A glutamate, flanked by a glutamine on an exposed helix, sits at the heart of the site considered here. The target is the lichenan-specific phosphotransferase enzyme IIA component from Holdemania filiformis, and the binder is a nanobody. All structures and binding effects described here are computed predictions, not measurements.

Target sequence: MKMNQRDQKEMLNCSLEIIMHAGNARELCMAAVKKAMSNEMDEANAKLQEARVEFTEAHQSQTKLLTENAQAVSAEKVGIIPDILMVHAQDHFNAAYIDIDFSGLIIGLYQEVNALKEEIKELKTK

Starting nanobody, numbered sequentially: QVQLVESGGGLVQAEGSLRLSCLVSGDVFSSNIVGWYRQAPGKQREFVARINSLGSTTYADSVRGRFTISKDNSKKTLYLQMGSLQPEDTAVYYCRLLSKGTYWGQGTQVTVSS

Predicted structure:
Amino acid sequence: MKMNQRDQKEMLNCSLEIIMHAGNARELCMAAVKKAMSNEMDEANAKLQEARVEFTEAHQSQTKLLTENAQAVSAEKVGIIPDILMVHAQDHFNAAYIDIDFSGLIIGLYQEVNALKEEIKELKTK
Amino acid sequence: QVQLVESGGGLVQAEGSLRLSCLVSGDVFSSNIVGWYRQAPGKQREFVARINSLGSTTYADSVRGRFTISKDNSKKTLYLQMGSLQPEDTAVYYCRLLSKGTYWGQGTQVTVSS
Repeated sequence: MKMNQRDQKEMLNCSLEIIMHAGNARELCMAAVKKAMSNEMDEANAKLQEARVEFTEAHQSQTKLLTENAQAVSAEKVGIIPDILMVHAQDHFNAAYIDIDFSGLIIGLYQEVNALKEEIKELKTK
Repeated sequence: QVQLVESGGGLVQAEGSLRLSCLVSGDVFSSNIVGWYRQAPGKQREFVARINSLGSTTYADSVRGRFTISKDNSKKTLYLQMGSLQPEDTAVYYCRLLSKGTYWGQGTQVTVSS
């Protein structure tokens, strides 16, 4: 079953926006972890928050498609038919979601590691 | 500039309770690990408790079950609730914030009489 040309363009645009914003969120998560490795926790937290903002942008594009699908189904029309690019976009979306959650946990872990390293250093200096 | 100011110390009888507070200036409080250390006369300063930015707590074995660390990010204040106090808990208690550098408070005296 084939969607009309306007709906196909909108699905393409939403898919590309999801891929872009989810990709940006994932890059920001990696940057946040790198800051935590250097014990720059204020910057790490700021980067993780930027990642959440990017993820929210990806989520808005997904919500737009879900809303349009629900409206079409409610009007007994053909709903959204996902193509391979939309499937790929959902993979990026889910990966960004997971990266945000785990990056938060990794930042906490580095706080503990850095605290232990300082305690060891103090023991070595007498 | 980051400053830490402890309060709540004093003289208390054995088995008593005391609550320490530490007010932290600056926007670094919520994102960084904070904790309590203590130094008894003639001894090295020792770890007591810490709480990280996720709220996860860690305690020294000597205080586990008797002391509770907590924080309030909106008030930029770290707390130590000390219960079942013993004379061995007598020390100067220091607040510490660990970011890229280490920041210490001035300390507050806790004295536990038998």

That glutamate is the target's Glu112, and its neighbour is Gln111. Further along the helix lie Ala115, Glu118, Glu119 and Glu122, while Glu40, Asp42 and Glu43 form a separate acidic patch. Each design is compared with the baseline, the best design so far.

## N52Y

The binder's Asn52, in CDR2, rests against target Gln111 and hydrogen-bonds to Glu112. What happens when N52Y puts an aromatic ring there?

The edit is predicted to be severely damaging and is dropped. No reliable binding pose emerges, so we can only infer that tyrosine is too long to reproduce the small amide's hydrogen bond.

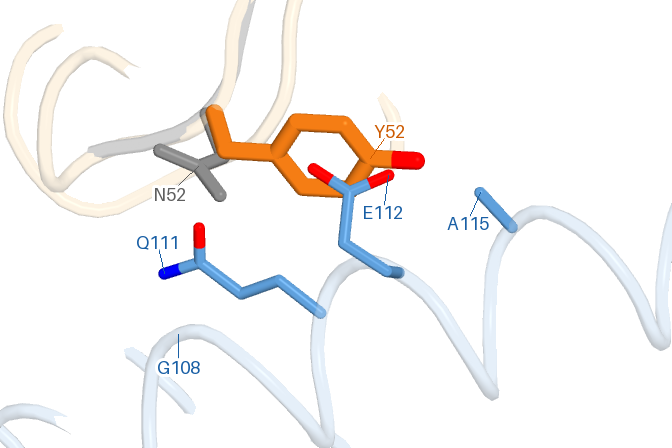
N52Y laid onto the earlier pose, with the old side chain gray, the new one orange, and target Gly108, Gln111, Glu112 and Ala115 blue. Each close-up shows one of several predicted models, with close polar atoms joined by dashes; the description keeps to bonds found in a majority of the models.

## K100N

Lys100 in CDR3 only grazes target Asn39 and Glu40. How does K100N fare, giving up a positive charge beside an acidic patch?

The modelled interface improves, and this design becomes the baseline. Asn100 lies against target Glu40 and Asp42 and hydrogen-bonds to the backbone of Met41 and Asp42. These bonds seem to outweigh the losses elsewhere: binder Val28 and Asn32 let go of target Asp42, and binder Asn52 no longer rests on target Gln111.

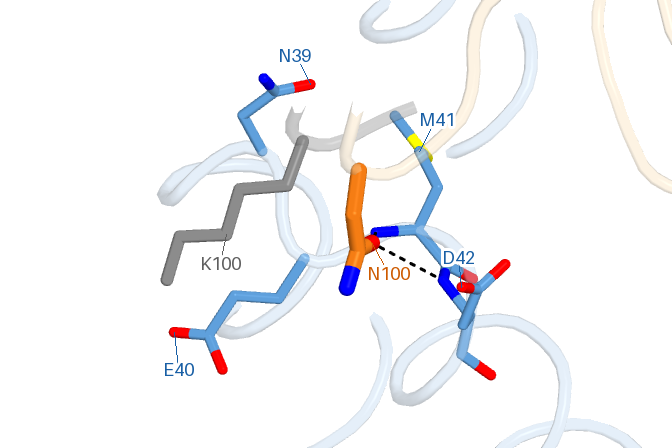
K100N beside target Asn39, Glu40, Met41 and Asp42.

## I33S/R96V

Ile33 in CDR1 leans on target Gln111 and Glu112, while Arg96 in CDR3 now just brushes target Ala115 and Glu118. Can both shrink, as in I33S/R96V?

The pair is predicted to be strongly deleterious and is discarded. The nanobody has no convincing placement. Lost isoleucine packing is a plausible cause, but the edits cannot be judged separately.

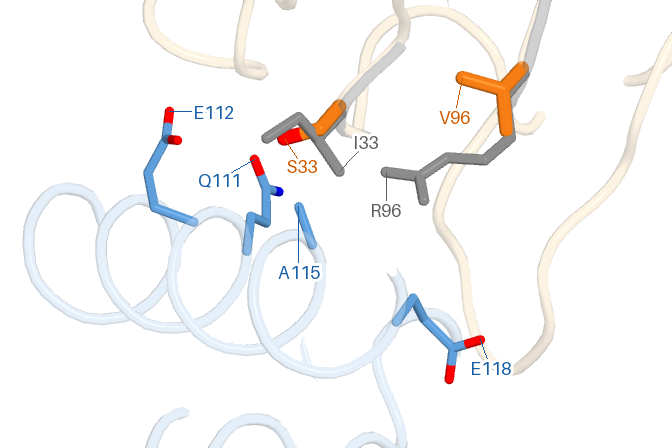
I33S/R96V laid onto the earlier pose, with target Gln111, Glu112, Ala115 and Glu118.

## T58H

Thr58 in CDR2 hardly reaches target Glu112. Does T58H matter at so peripheral a position?

It is predicted to be beneficial and joins K100N in the baseline. Histidine makes the same marginal contact, so the contacts do not explain the gain.

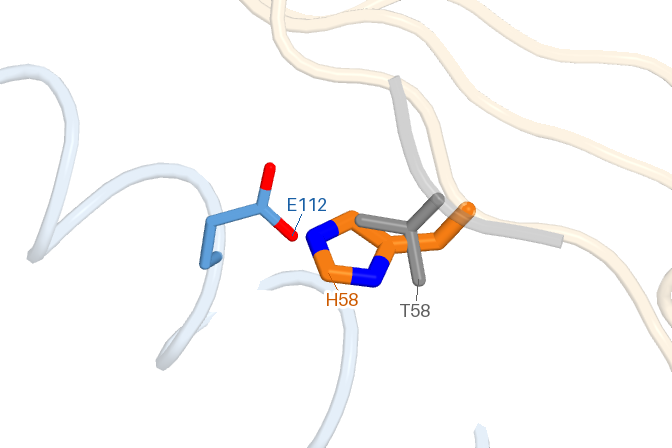
T58H near target Glu112.

## R50N/S99G

Arg50 in CDR2 forms salt bridges with target Glu112 and Glu119 and lies across Ala115. Ser99 in CDR3 hydrogen-bonds to target Asp42. What should we expect of R50N/S99G?

The modelled interface deteriorates sharply, leaving no dependable pose, and the baseline stands. Asparagine lacks the charge and reach to bridge those glutamates, while glycine removes a hydroxyl and may loosen the loop. Either edit could be responsible.

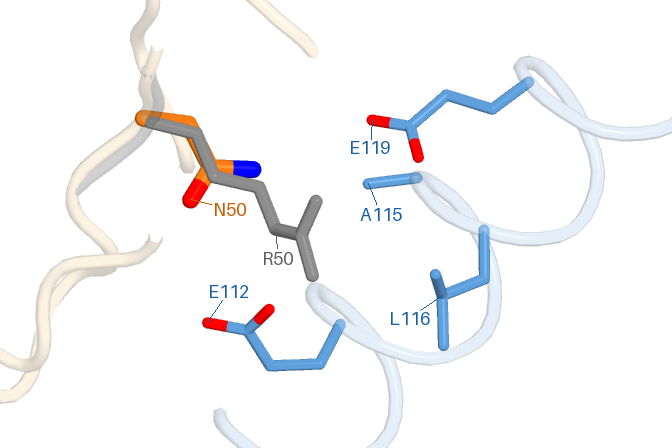
R50N laid onto the earlier pose, with target Glu112, Ala115, Leu116 and Glu119.

## R50W

Suppose binder Arg50 alone changes. Can the broad ring introduced by R50W stand in for its salt bridges and its contact with target Ala115?

The edit is expected to reduce affinity greatly and is not kept. No credible complex is found. Tryptophan offers ample surface but no charge, which suggests that the target's glutamates call for a flexible, positive partner.

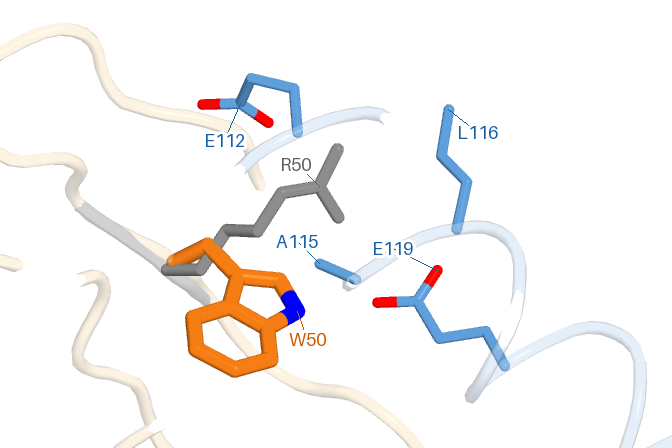
R50W laid onto the earlier pose, facing target Glu112, Ala115, Leu116 and Glu119.

## I33H/S56R

Binder Ile33 sits against target Gln111 and Glu112, and Ser56 in CDR2 skims that same glutamate. Does I33H/S56R suit this acidic neighbourhood?

It is predicted to be highly damaging, and neither edit is retained. The binding pose becomes uncertain. A polar ring may fit poorly where isoleucine sat, or arginine may crowd the interface despite its complementary charge.

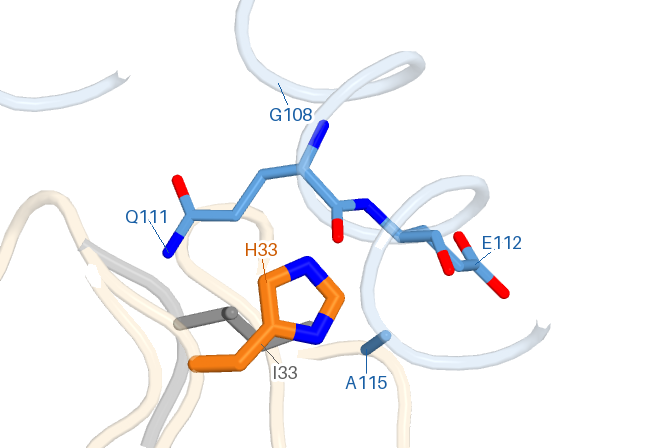
I33H with target Gly108, Gln111, Glu112 and Ala115.

## S99W

The binder's Ser99 hydrogen-bonds to target Asp42. What does S99W do to this part of CDR3?

The edit is predicted to be strongly deleterious, so serine stays. With no trustworthy pose to inspect, a reasonable guess is that the ring both forfeits the hydrogen bond and displaces the loop carrying binder Asn100.

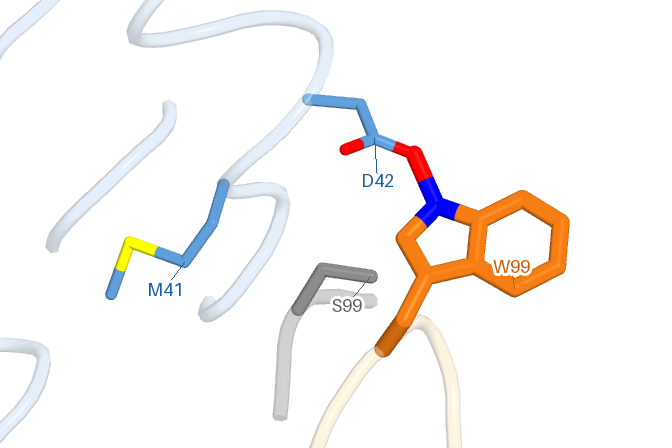
S99W beside target Met41 and Asp42.

## R96D

Binder Arg96 has only glancing contact with target Ala115 and Glu118. What follows if R96D reverses its charge?

Affinity is expected to fall steeply, and the edit is set aside. The nanobody finds no settled position. Repulsion is the likely reason, since aspartate would face the acidic stretch around target Glu118.

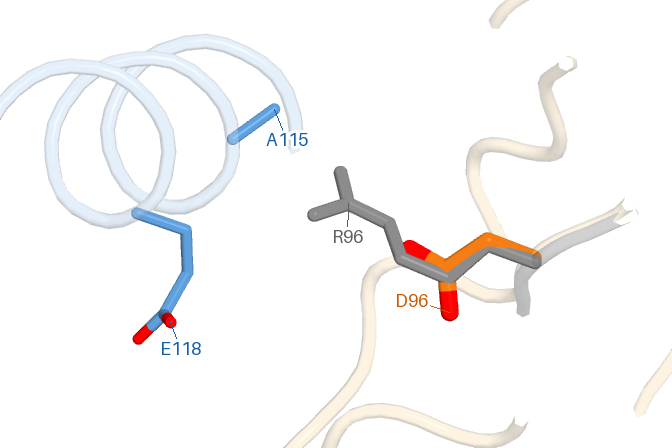
R96D laid onto the earlier pose, with target Ala115 and Glu118.

## L54M/R96W

Leu54 in CDR2 rests on target Leu105, and binder Arg96 still only brushes target Ala115 and Glu118. How does L54M/R96W compare?

The pair is predicted to be advantageous, and both edits enter the baseline. Met54 covers target Gly104 as well as Leu105, and Trp96 settles against target Ala115 and Glu118, which binder Leu98 relinquishes. Binder Tyr37 gains contact with target Glu122, while binder Gln44 and Thr102 hydrogen-bond to the target's Leu123 backbone and Glu118, respectively. Fuller coverage of the helix probably explains the gain, though neither edit can claim it alone.

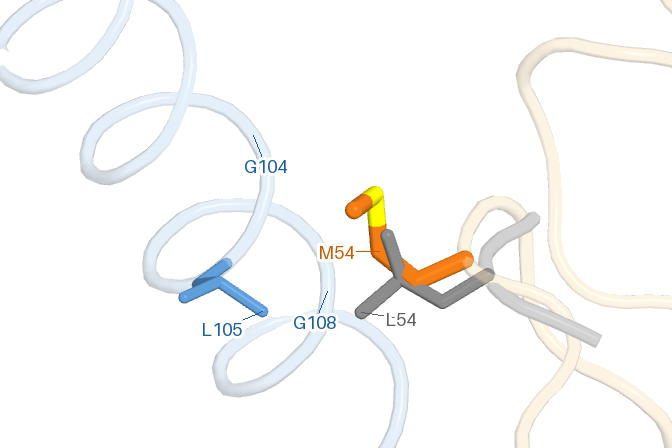
L54M with target Gly104, Leu105 and Gly108.

## N100D

Binder Asn100 lies against target Glu40 and Asp42, bonds to the backbone of Met41 and Asp42, and now also hydrogen-bonds to the Asp42 and Glu43 side chains. What comes of N100D, with a similar shape but a negative charge?

It is predicted to be neutral, and the baseline keeps asparagine. Aspartate loses the side-chain bonds and brings like charge close to target Asp42, yet preserves the packing and backbone bonds. Those appear to be what counts here.

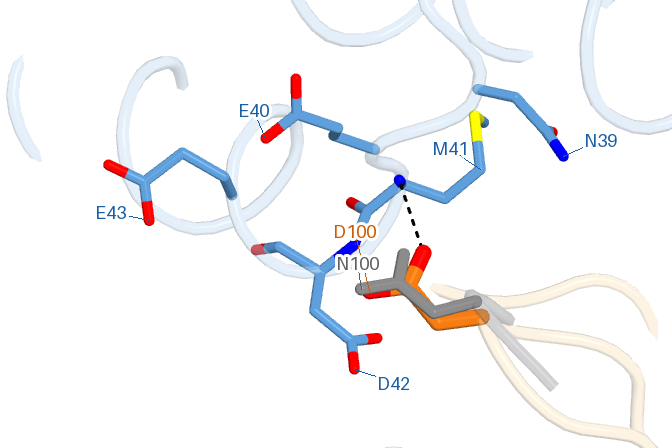
N100D among target Asn39, Glu40, Met41, Asp42 and Glu43.

## S56P

Binder Ser56 makes only faint contact with target Glu112. How does CDR2 respond to the rigid proline of S56P?

The edit is predicted to be tolerated, with no clear gain, and is not adopted. Pro56 has no consistent target contact. Binder Asn52 gains packing on target Gly108 and a hydrogen bond to its backbone, while binder Ile33 slips off target Glu112. These shifts may cancel.

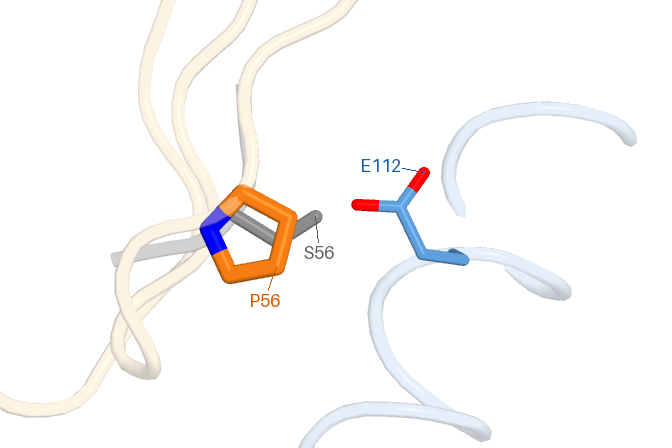
S56P near target Glu112.

## S31T/I33Y

Ser31 in CDR1 touches target Asn45 and uses its own backbone to hydrogen-bond to target Asn45 and Gln111. Binder Ile33 lies on target Gln111 and Glu112. What if S31T/I33Y enlarges both?

The modelled interface deteriorates badly, and the baseline is unchanged. No reliable pose remains. Tyrosine may well overfill the space against the helix, although threonine's added methyl could contribute.

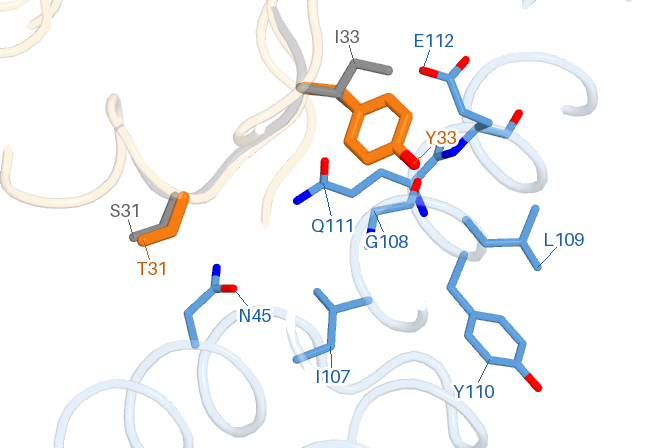
S31T/I33Y laid onto the earlier pose, with target residues including Asn45, Gly108, Gln111 and Glu112.

## I33D

Now take binder Ile33 by itself, still against target Gln111 and Glu112. Can the short, polar side chain of I33D serve there?

The edit is predicted to be severely damaging and is rejected. The complex has no well-defined arrangement, probably because aspartate removes nonpolar contact and sets a negative charge beside target Glu112.

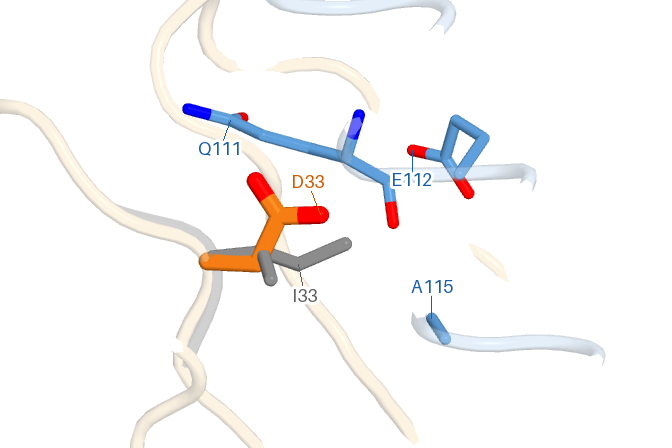
I33D laid onto the earlier pose, with target Gln111, Glu112 and Ala115.

## N52S/W96Y

Binder Asn52 touches and hydrogen-bonds to target Glu112, and binder Trp96 covers target Ala115 and Glu118. N52S/W96Y keeps one polar and the other aromatic, so how much changes?

A great deal: the design is expected to reduce affinity sharply and is not carried forward. Ser52 scarcely reaches target Glu112, and Tyr96 makes no lasting contact. Binder Leu98 regains target Ala115, but binder Ser31 and Gln44 lose their hold on target Asn45 and Leu123, respectively. Both replacements may be too small, though their shares of the loss are unknown.

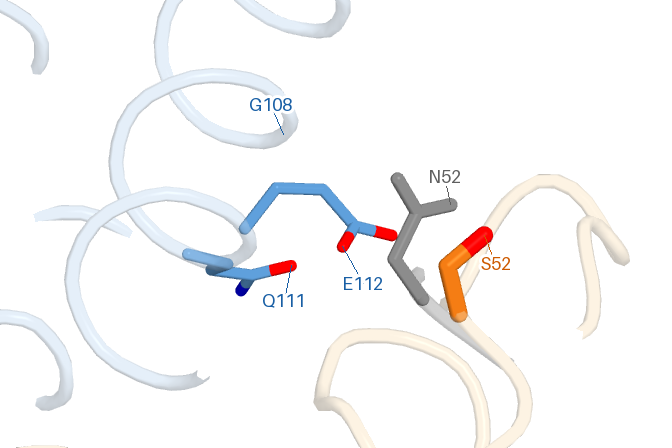
N52S with target Gly108, Gln111 and Glu112.

## S56L

Return to binder Ser56, at the fringe of target Glu112. What does S56L bring with its larger, nonpolar side chain?

The edit is predicted to be neutral, and serine remains. Leucine does lie against the glutamate, but nonpolar contact with a charged residue at the rim presumably adds little.

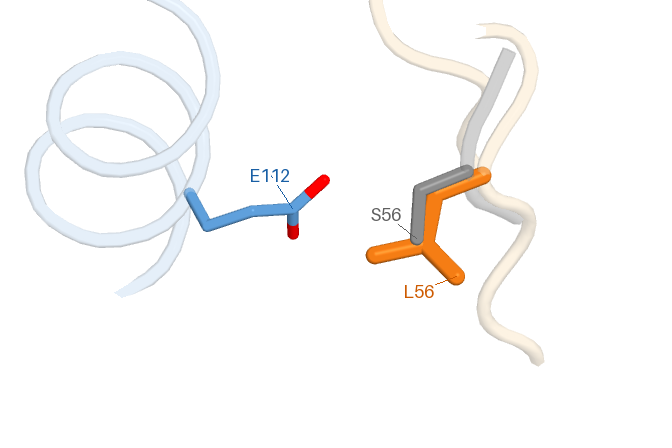
S56L beside target Glu112.

## What the target favors

The best design carries L54M/T58H/R96W/K100N. It is predicted to bind far better than the starting nanobody, although confidence in its modelled interface is only moderate.

Final sequence: QVQLVESGGGLVQAEGSLRLSCLVSGDVFSSNIVGWYRQAPGKQREFVARINSMGSTHYADSVRGRFTISKDNSKKTLYLQMGSLQPEDTAVYYCWLLSNGTYWGQGTQVTVSS

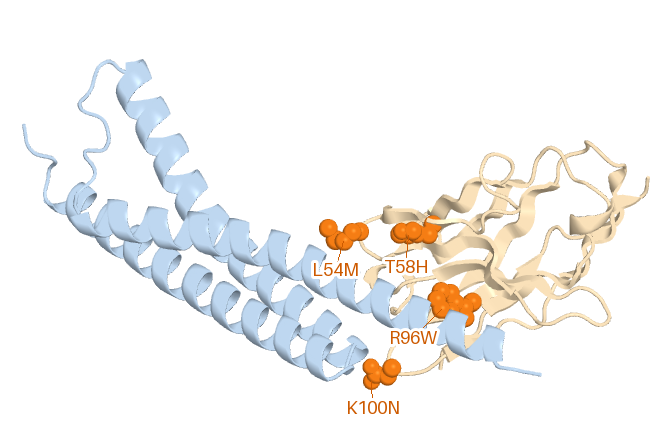
The final complex, with the target pale blue, the binder pale orange and the side chains changed by L54M/T58H/R96W/K100N as orange spheres.

The predictions favor a binder that meets the target helix around Gln111 and Glu112 with closely fitted side chains. On the binder, that means a long, positive Arg50 spanning target Glu112 and Glu119, a branched, nonpolar Ile33, and a compact amide at Asn52, supported by hydrogen bonds from Ser31 and Ser53 to target Gln111.

To either side, they favor binder Met54 and Trp96, tested as a pair, for packing along the helix, while framework residues gather around target Glu122. At the separate acidic patch, binder position 100 does best with a short polar residue that bonds to the target backbone, next to a small Ser99. Binder His58 is favored for reasons that remain unclear, and position 56 accepts proline or leucine without benefit.

The predictions disfavor aspartate at binder positions 33 and 96, large rings at 50, 52 and 99, and shrinking 52 and 96 together. Every design that replaces Ile33 or Arg50 fares much worse. Acidic as this target is, they favor positive charge specifically where it bridges glutamates, and good packing and hydrogen bonds elsewhere.